# Exploring a minibinder for an elongation factor Tu-like protein

The target is an elongation factor Tu-like protein from Propionibacteriales, or possibly one domain of it. The binding site spans several strands and their neighboring loops, with a mix of charged, polar and hydrophobic side chains.

Target sequence: MTSMGKFIFEIRDAFDPLDGYEGDVTLAGVRVDYDGDSLAVGDTLLVPVSGGRTVRSTVAQFPLTSFTDRDLRAISVVGVTAADVLIGSRAERATD

Starting binder, a helical minibinder of 85 residues: SEKEFEKAFKPVKKLLSVYLRVKFLGEGLSPEEAKAATKEEMKKVEKMSKKKRKKAIKIYEKSTKGIPGRGNKKDLEEILKLAAQ

A model of the two together, with the target as the first chain:
């Protein structure tokens, strides 16, 4: 297992990525807990979905890298669609 | 050409749209409110003159340094200010 550090992200919105952007969905939200290495393209993000399930998604792109608020992020991922994402839920980086 | 110009402006609009969505969410708006507020602001961007759009493209290219989907708040806000003039 790699030592990738904690990354927890509260999802405030999820929407289809714009043309030319990578991923199946853009997750907009706030980092609520983190240490160690920053989340990176290729990392696995565990995303809560309807039905009480969690899906493993892959970080594809960061549309906004030098953004305004230290904790405010947009993360585009592959493996989950906007329709399935639970707004208000917390996604976290997989450490396994 | 006009087609080449619009192709160069498309990524500017896309980045601004994502930026505004995230900005409004950070200000406390709901997803629905942020989407609506973003649409309203993007109307100003869609109405920008060719001169202003060319300037915005230059700001965008400087801000992203050729890496699609990157940008910083200062430069994105400068483009929005141009759109509001």

Every structure and binding outcome here comes from computation, not measurement. Each mutant is built on the running best, initially the starting binder, and compared with it.

## 1. P to I at position 31

Binder P31, in helix 2, rests against target D13. What happens with a branched hydrophobic residue here?

Prediction: The mutation is expected to hurt. The model cannot place the mutant on the target with confidence, so there are no new contacts to interpret. Proline restricts the backbone, and that rigidity may matter here.

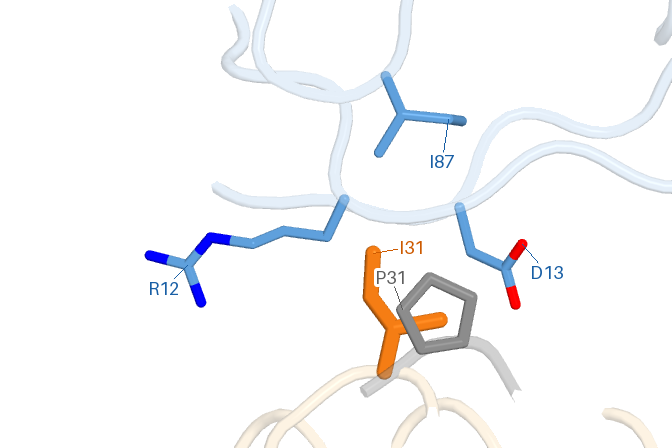
P to I at position 31 near target R12, D13 and I87, with the old side chain in gray, the new one in orange and target residues in blue. Dashes in these pictures mark polar contacts in a single prediction; the description keeps to bonds found in a majority of the models.

## 2. P to H at position 31

How does a polar ring compare with binder P31 beside target D13?

Prediction: This mutant underperforms in silico, again without a reliable bound structure. Both a hydrophobic and a polar replacement fall short, which suggests that proline's compact shape or constrained backbone is what counts.

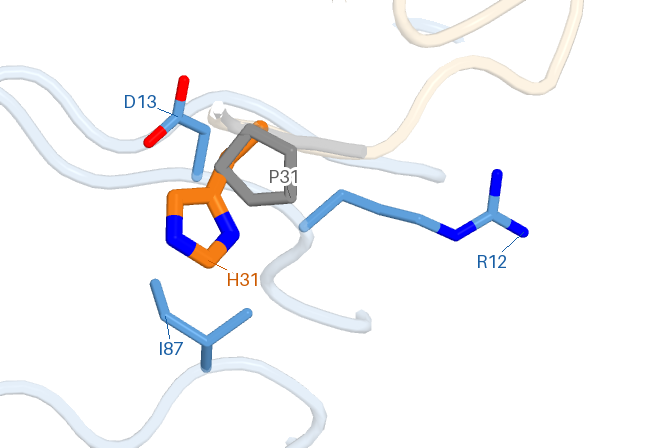
P to H at position 31, with target R12, D13 and I87.

## 3. R to V at position 70

Binder R70 sits in a loop and leans on target T65. What if it becomes short and uncharged?

Prediction: The swap is predicted to be neutral. The valine touches target Q61 instead, and binder G71 gains backbone hydrogen bonds with target P63 and T65. The loop seems to trade one arrangement for a comparable one, and R70 stays.

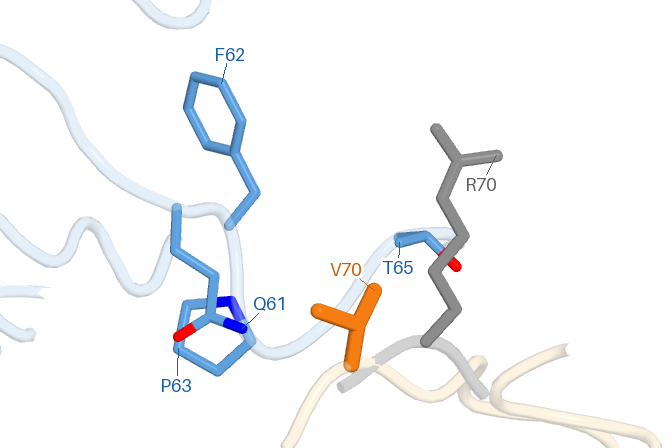
R to V at position 70, with target Q61, F62, P63 and T65.

## 4. V to A at position 18

Binder V18, on helix 1, nestles against target L18 and L64. What does trimming it do?

Prediction: The mutant ranks lower, and how it would sit on the target is uncertain. Alanine probably leaves a gap where valine meets the hydrophobic surface.

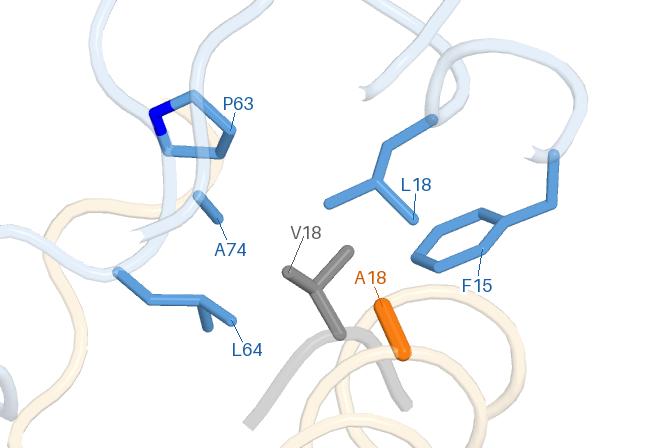
V to A at position 18, with target F15, L18, P63, L64 and A74.

## 5. R to N at position 21

Binder R21, also on helix 1, forms a salt bridge with target D13 and lies against target F15. How does a small amide fare?

Prediction: The mutation is predicted to be deleterious, and no dependable binding arrangement emerges. Asparagine lacks both the positive charge that suits D13 and the long side chain that covers F15, which is the likely explanation.

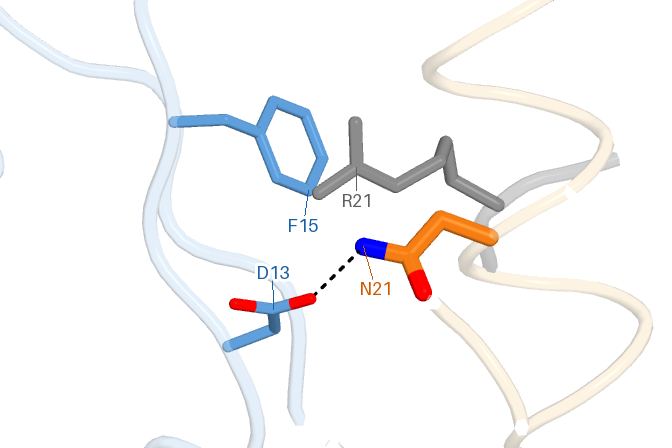
R to N at position 21, with target D13 and F15.

## 6. K to Y at position 73

Binder K73, on helix 4, only grazes target S66 and T68. What does an aromatic ring do here?

Prediction: The mutant outperforms in silico and becomes the running best. Y73 packs against target S66, F67 and T68 and has a backbone hydrogen bond to S66. Its broad ring probably covers this loop better than a flexible lysine can.

The rest of the interface adjusts too. Binder L25 and G71 gain backbone hydrogen bonds to target R12 and T65, respectively. Binder L76 reaches target L64 as binder V18 and V22 leave it, and binder K14 slips off target L18.

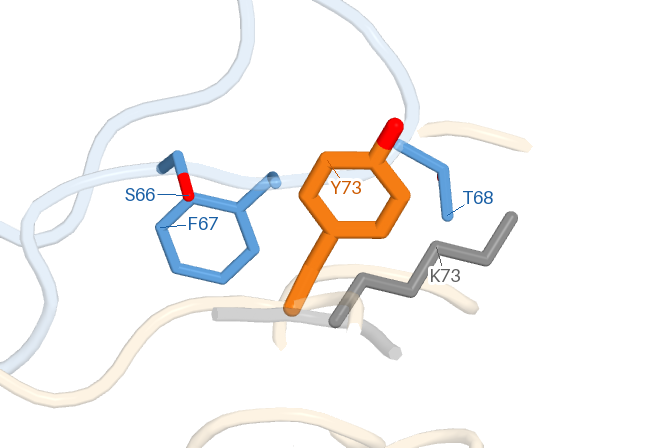
K to Y at position 73, with target S66, F67 and T68.

## 7. V to I at position 22

Binder V22, on helix 1, now contacts target F67 and L72. What is the effect of one extra carbon?

Prediction: The larger residue is expected to hurt. Isoleucine keeps those contacts and adds target A28 and A74, while binder K14 and R70 pick up some packing. However, binder L25 loses its hold on target R12, and binder R70 loses a backbone hydrogen bond to target T65. The added bulk may nudge the helix out of position, so touching more residues need not mean fitting better.

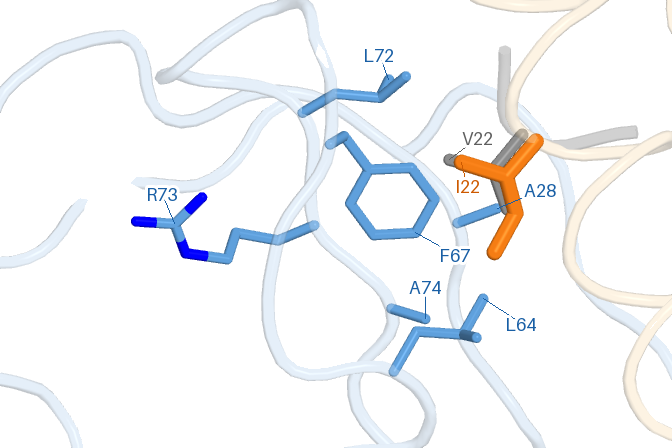
V to I at position 22, with target A28, L64, F67, L72, R73 and A74.

## 8. E to K at position 27

Binder E27, on helix 1, has no consistent contact with the target. What does reversing its charge do?

Prediction: The ranking is essentially unchanged, and E27 is kept. The lysine does not engage the target either, which probably explains the indifference.

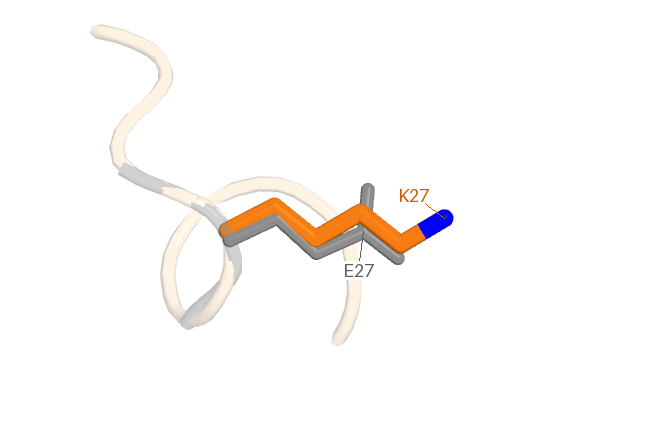
E to K at position 27, with no target residue near enough to show.

## 9. P to T at position 68

Binder P68, in the loop, brushes target Y21 and Q61. How does threonine compare?

Prediction: This mutation is predicted to be neutral. The threonine makes no lasting contact, and binder R70 loses its backbone hydrogen bond to target T65. Neither that bond nor the proline's light touch seems essential. The running best is unchanged.

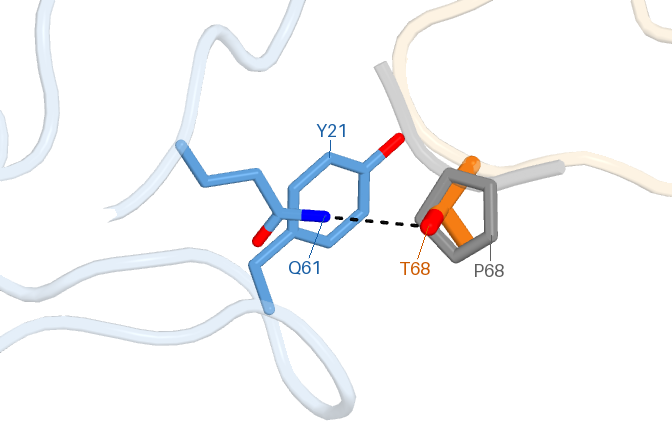
P to T at position 68, with target Y21 and Q61.

## 10. P to K at position 11

Binder P11 lies in helix 1 and makes no regular contact with the target. What happens with lysine in its place?

Prediction: The mutation is predicted to be beneficial and joins Y73 in the running best. The contacts do not explain why: K11 stays clear of the target, and binder R70 loses its backbone hydrogen bond to target T65. Proline interrupts helical hydrogen bonding, so removing it may steady the helix that carries much of the interface.

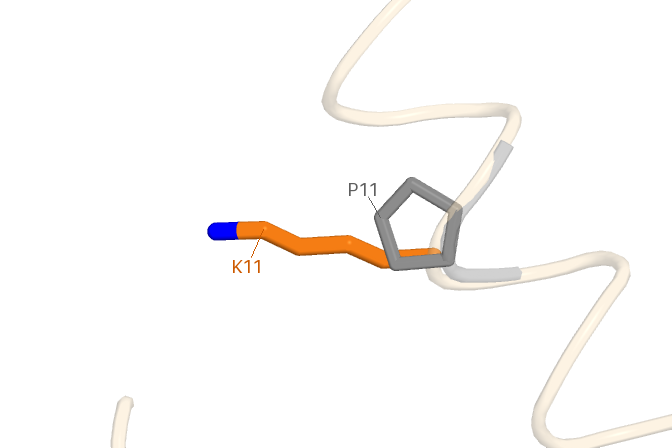
P to K at position 11, with no target residue within range.

## 11. R to N at position 21

With K11 and Y73 in place, binder R21 still pairs with target D13 and packs against target F15. How does asparagine do on this background?

Prediction: It ranks lower here too. N21 only skims D13 and F15, the salt bridge is gone, and binder L76 loses contact with target L64. This supports the idea that the position needs reach and positive charge.

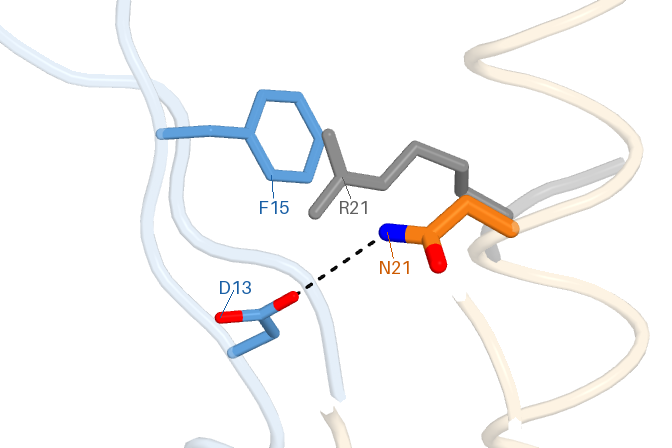
R to N at position 21, alongside target D13 and F15.

## 12. L to H at position 25

Binder L25, on helix 1, packs against target R12 and D13, with a backbone hydrogen bond to R12. How does a polar side chain fare by these charged residues?

Prediction: The mutant underperforms in silico, even though histidine keeps those interactions and adds a hydrogen bond to D13. Elsewhere, the salt bridge with target D19 passes from binder K14 to K10, and binder V18 and P68 lose contact with target F15 and Y21, respectively. The new bond may not repay the cost of shielding a polar ring from water, or the ring may shift the helix.

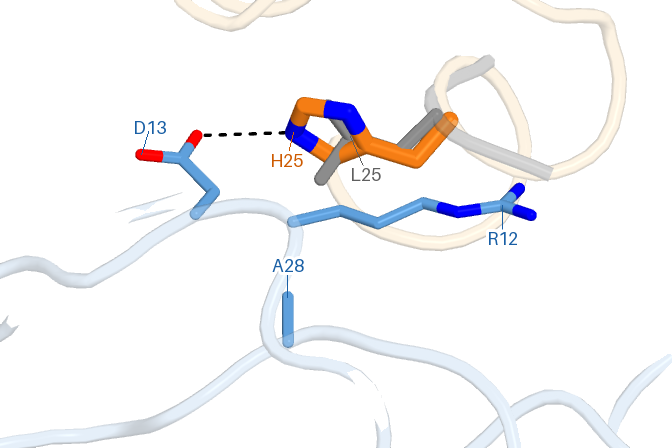
L to H at position 25, with target R12, D13 and A28.

## 13. Y to F at position 19

Binder Y19, on helix 1, sits against target L64 and F67. What does removing its hydroxyl do?

Prediction: The change is expected to hurt. Phenylalanine keeps L64 but loses F67, while binder Y73 and L76 lose packing with target S66 and L64, respectively. The hydroxyl may help orient the ring and the binder residues around it.

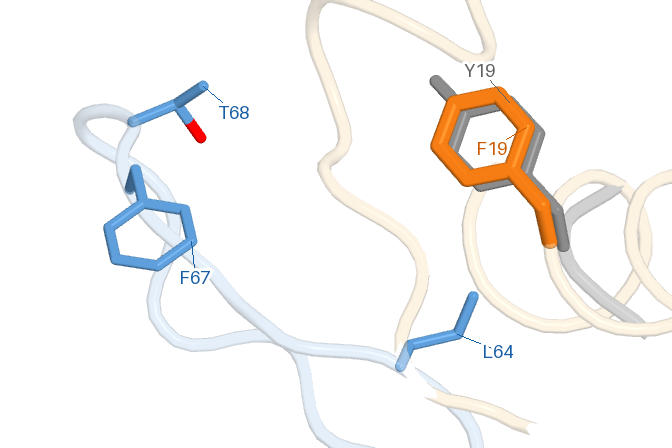
Y to F at position 19, with target L64, F67 and T68.

## 14. I to N at position 67

Binder I67, in the loop, has no stable contact with the target. What does a small polar residue do here?

Prediction: The mutant ranks far higher and becomes the running best. N67 does not settle against the target either, so the effect looks indirect. Binder G69 gains a further backbone hydrogen bond to target T65, and binder K14 gains a bond to the backbone of target D19. Meanwhile, binder G71 gives up its bond to T65, and binder V18 and P68 lose some packing. Asparagine suits tight turns and may let the loop present G69 more favorably.

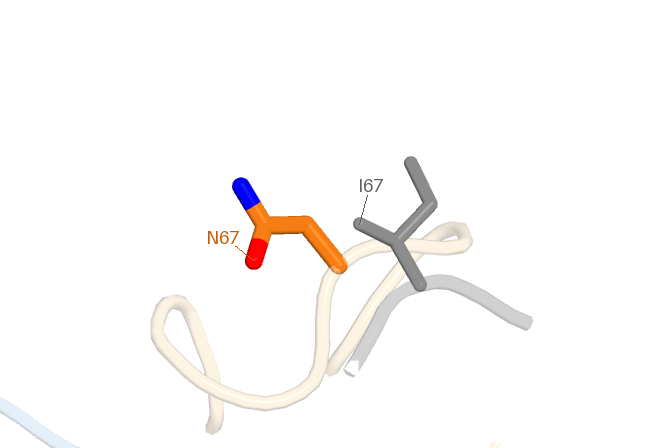
I to N at position 67, with no target residue close enough to draw.

## 15. G to N at position 69

Binder G69 hydrogen-bonds through its backbone to target T65. What happens when it gains a side chain?

Prediction: The mutation is predicted to be strongly deleterious. N69 packs against target F62 and hydrogen-bonds to its backbone, but the bonds this position made to T65 disappear. Glycine's small size and backbone freedom probably permit a close approach that asparagine cannot match.

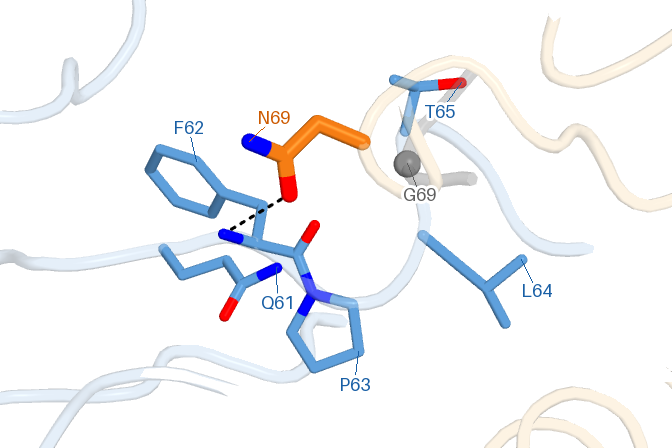
G to N at position 69, with target Q61, F62, P63, L64 and T65.

## 16. L to I at position 25

Binder L25 still rests on target R12 and D13 and has its backbone hydrogen bond to R12. How does its isomer compare?

Prediction: The two rank about equally, so L25 stays. Isoleucine keeps the packing but loses the hydrogen bond, and binder V22 gains contact with target A28. Taken with the histidine result, this suggests that an aliphatic side chain matters more here than the hydrogen bond.

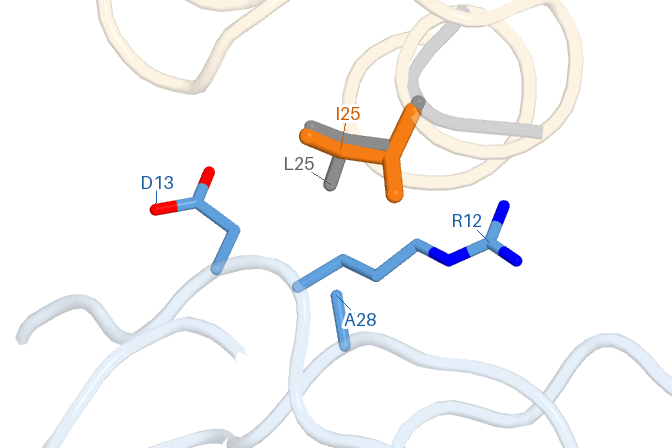
L to I at position 25, with target R12, D13 and A28.

## The best design

The overall best carries three mutations: K to Y at position 73, P to K at position 11 and I to N at position 67. It ranks far above the starting binder in silico, and its interface is predicted with confidence.

Final sequence: SEKEFEKAFKKVKKLLSVYLRVKFLGEGLSPEEAKAATKEEMKKVEKMSKKKRKKAIKIYEKSTKGNPGRGNYKDLEEILKLAAQ

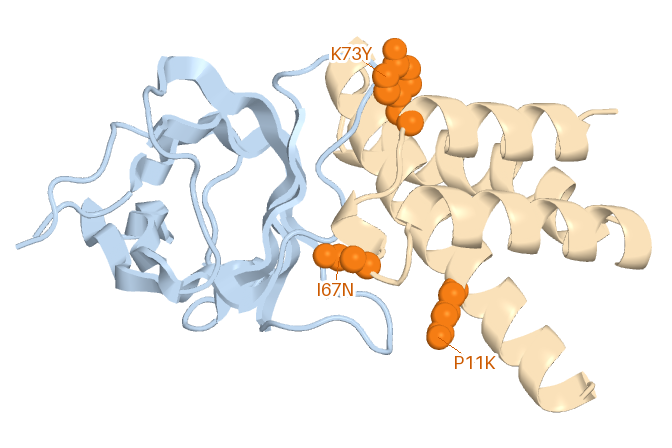
The final complex, with the target in pale blue, the binder in pale orange and the side chains that differ from the start as orange spheres.

## What this target wants

The predictions favor a helix with closely fitted hydrophobic residues: binder V18 against target L18, Y19 against L64 and F67, and V22 against F67 and L72. Binder L15 and L76 also cover target L64, though neither is varied here. Positive side chains meet the target's aspartates, with binder R21 at D13 and the untested K14 at D19. Near target D13, the models prefer leucine or isoleucine at binder position 25 and proline at 31.

Along the target loop from T65 to T68, they favor glycine at binder position 69 for backbone hydrogen bonding and tyrosine at 73 for packing. Away from direct contact, lysine at 11 and asparagine at 67 are expected to help, probably by shaping the binder itself. Positions 27, 68 and 70 tolerate the substitutions tried.

The predictions argue against shrinking binder V18, enlarging V22, removing the hydroxyl of Y19, shortening and neutralizing R21, placing histidine at 25 or replacing P31. The steepest predicted penalty comes from giving G69 a side chain.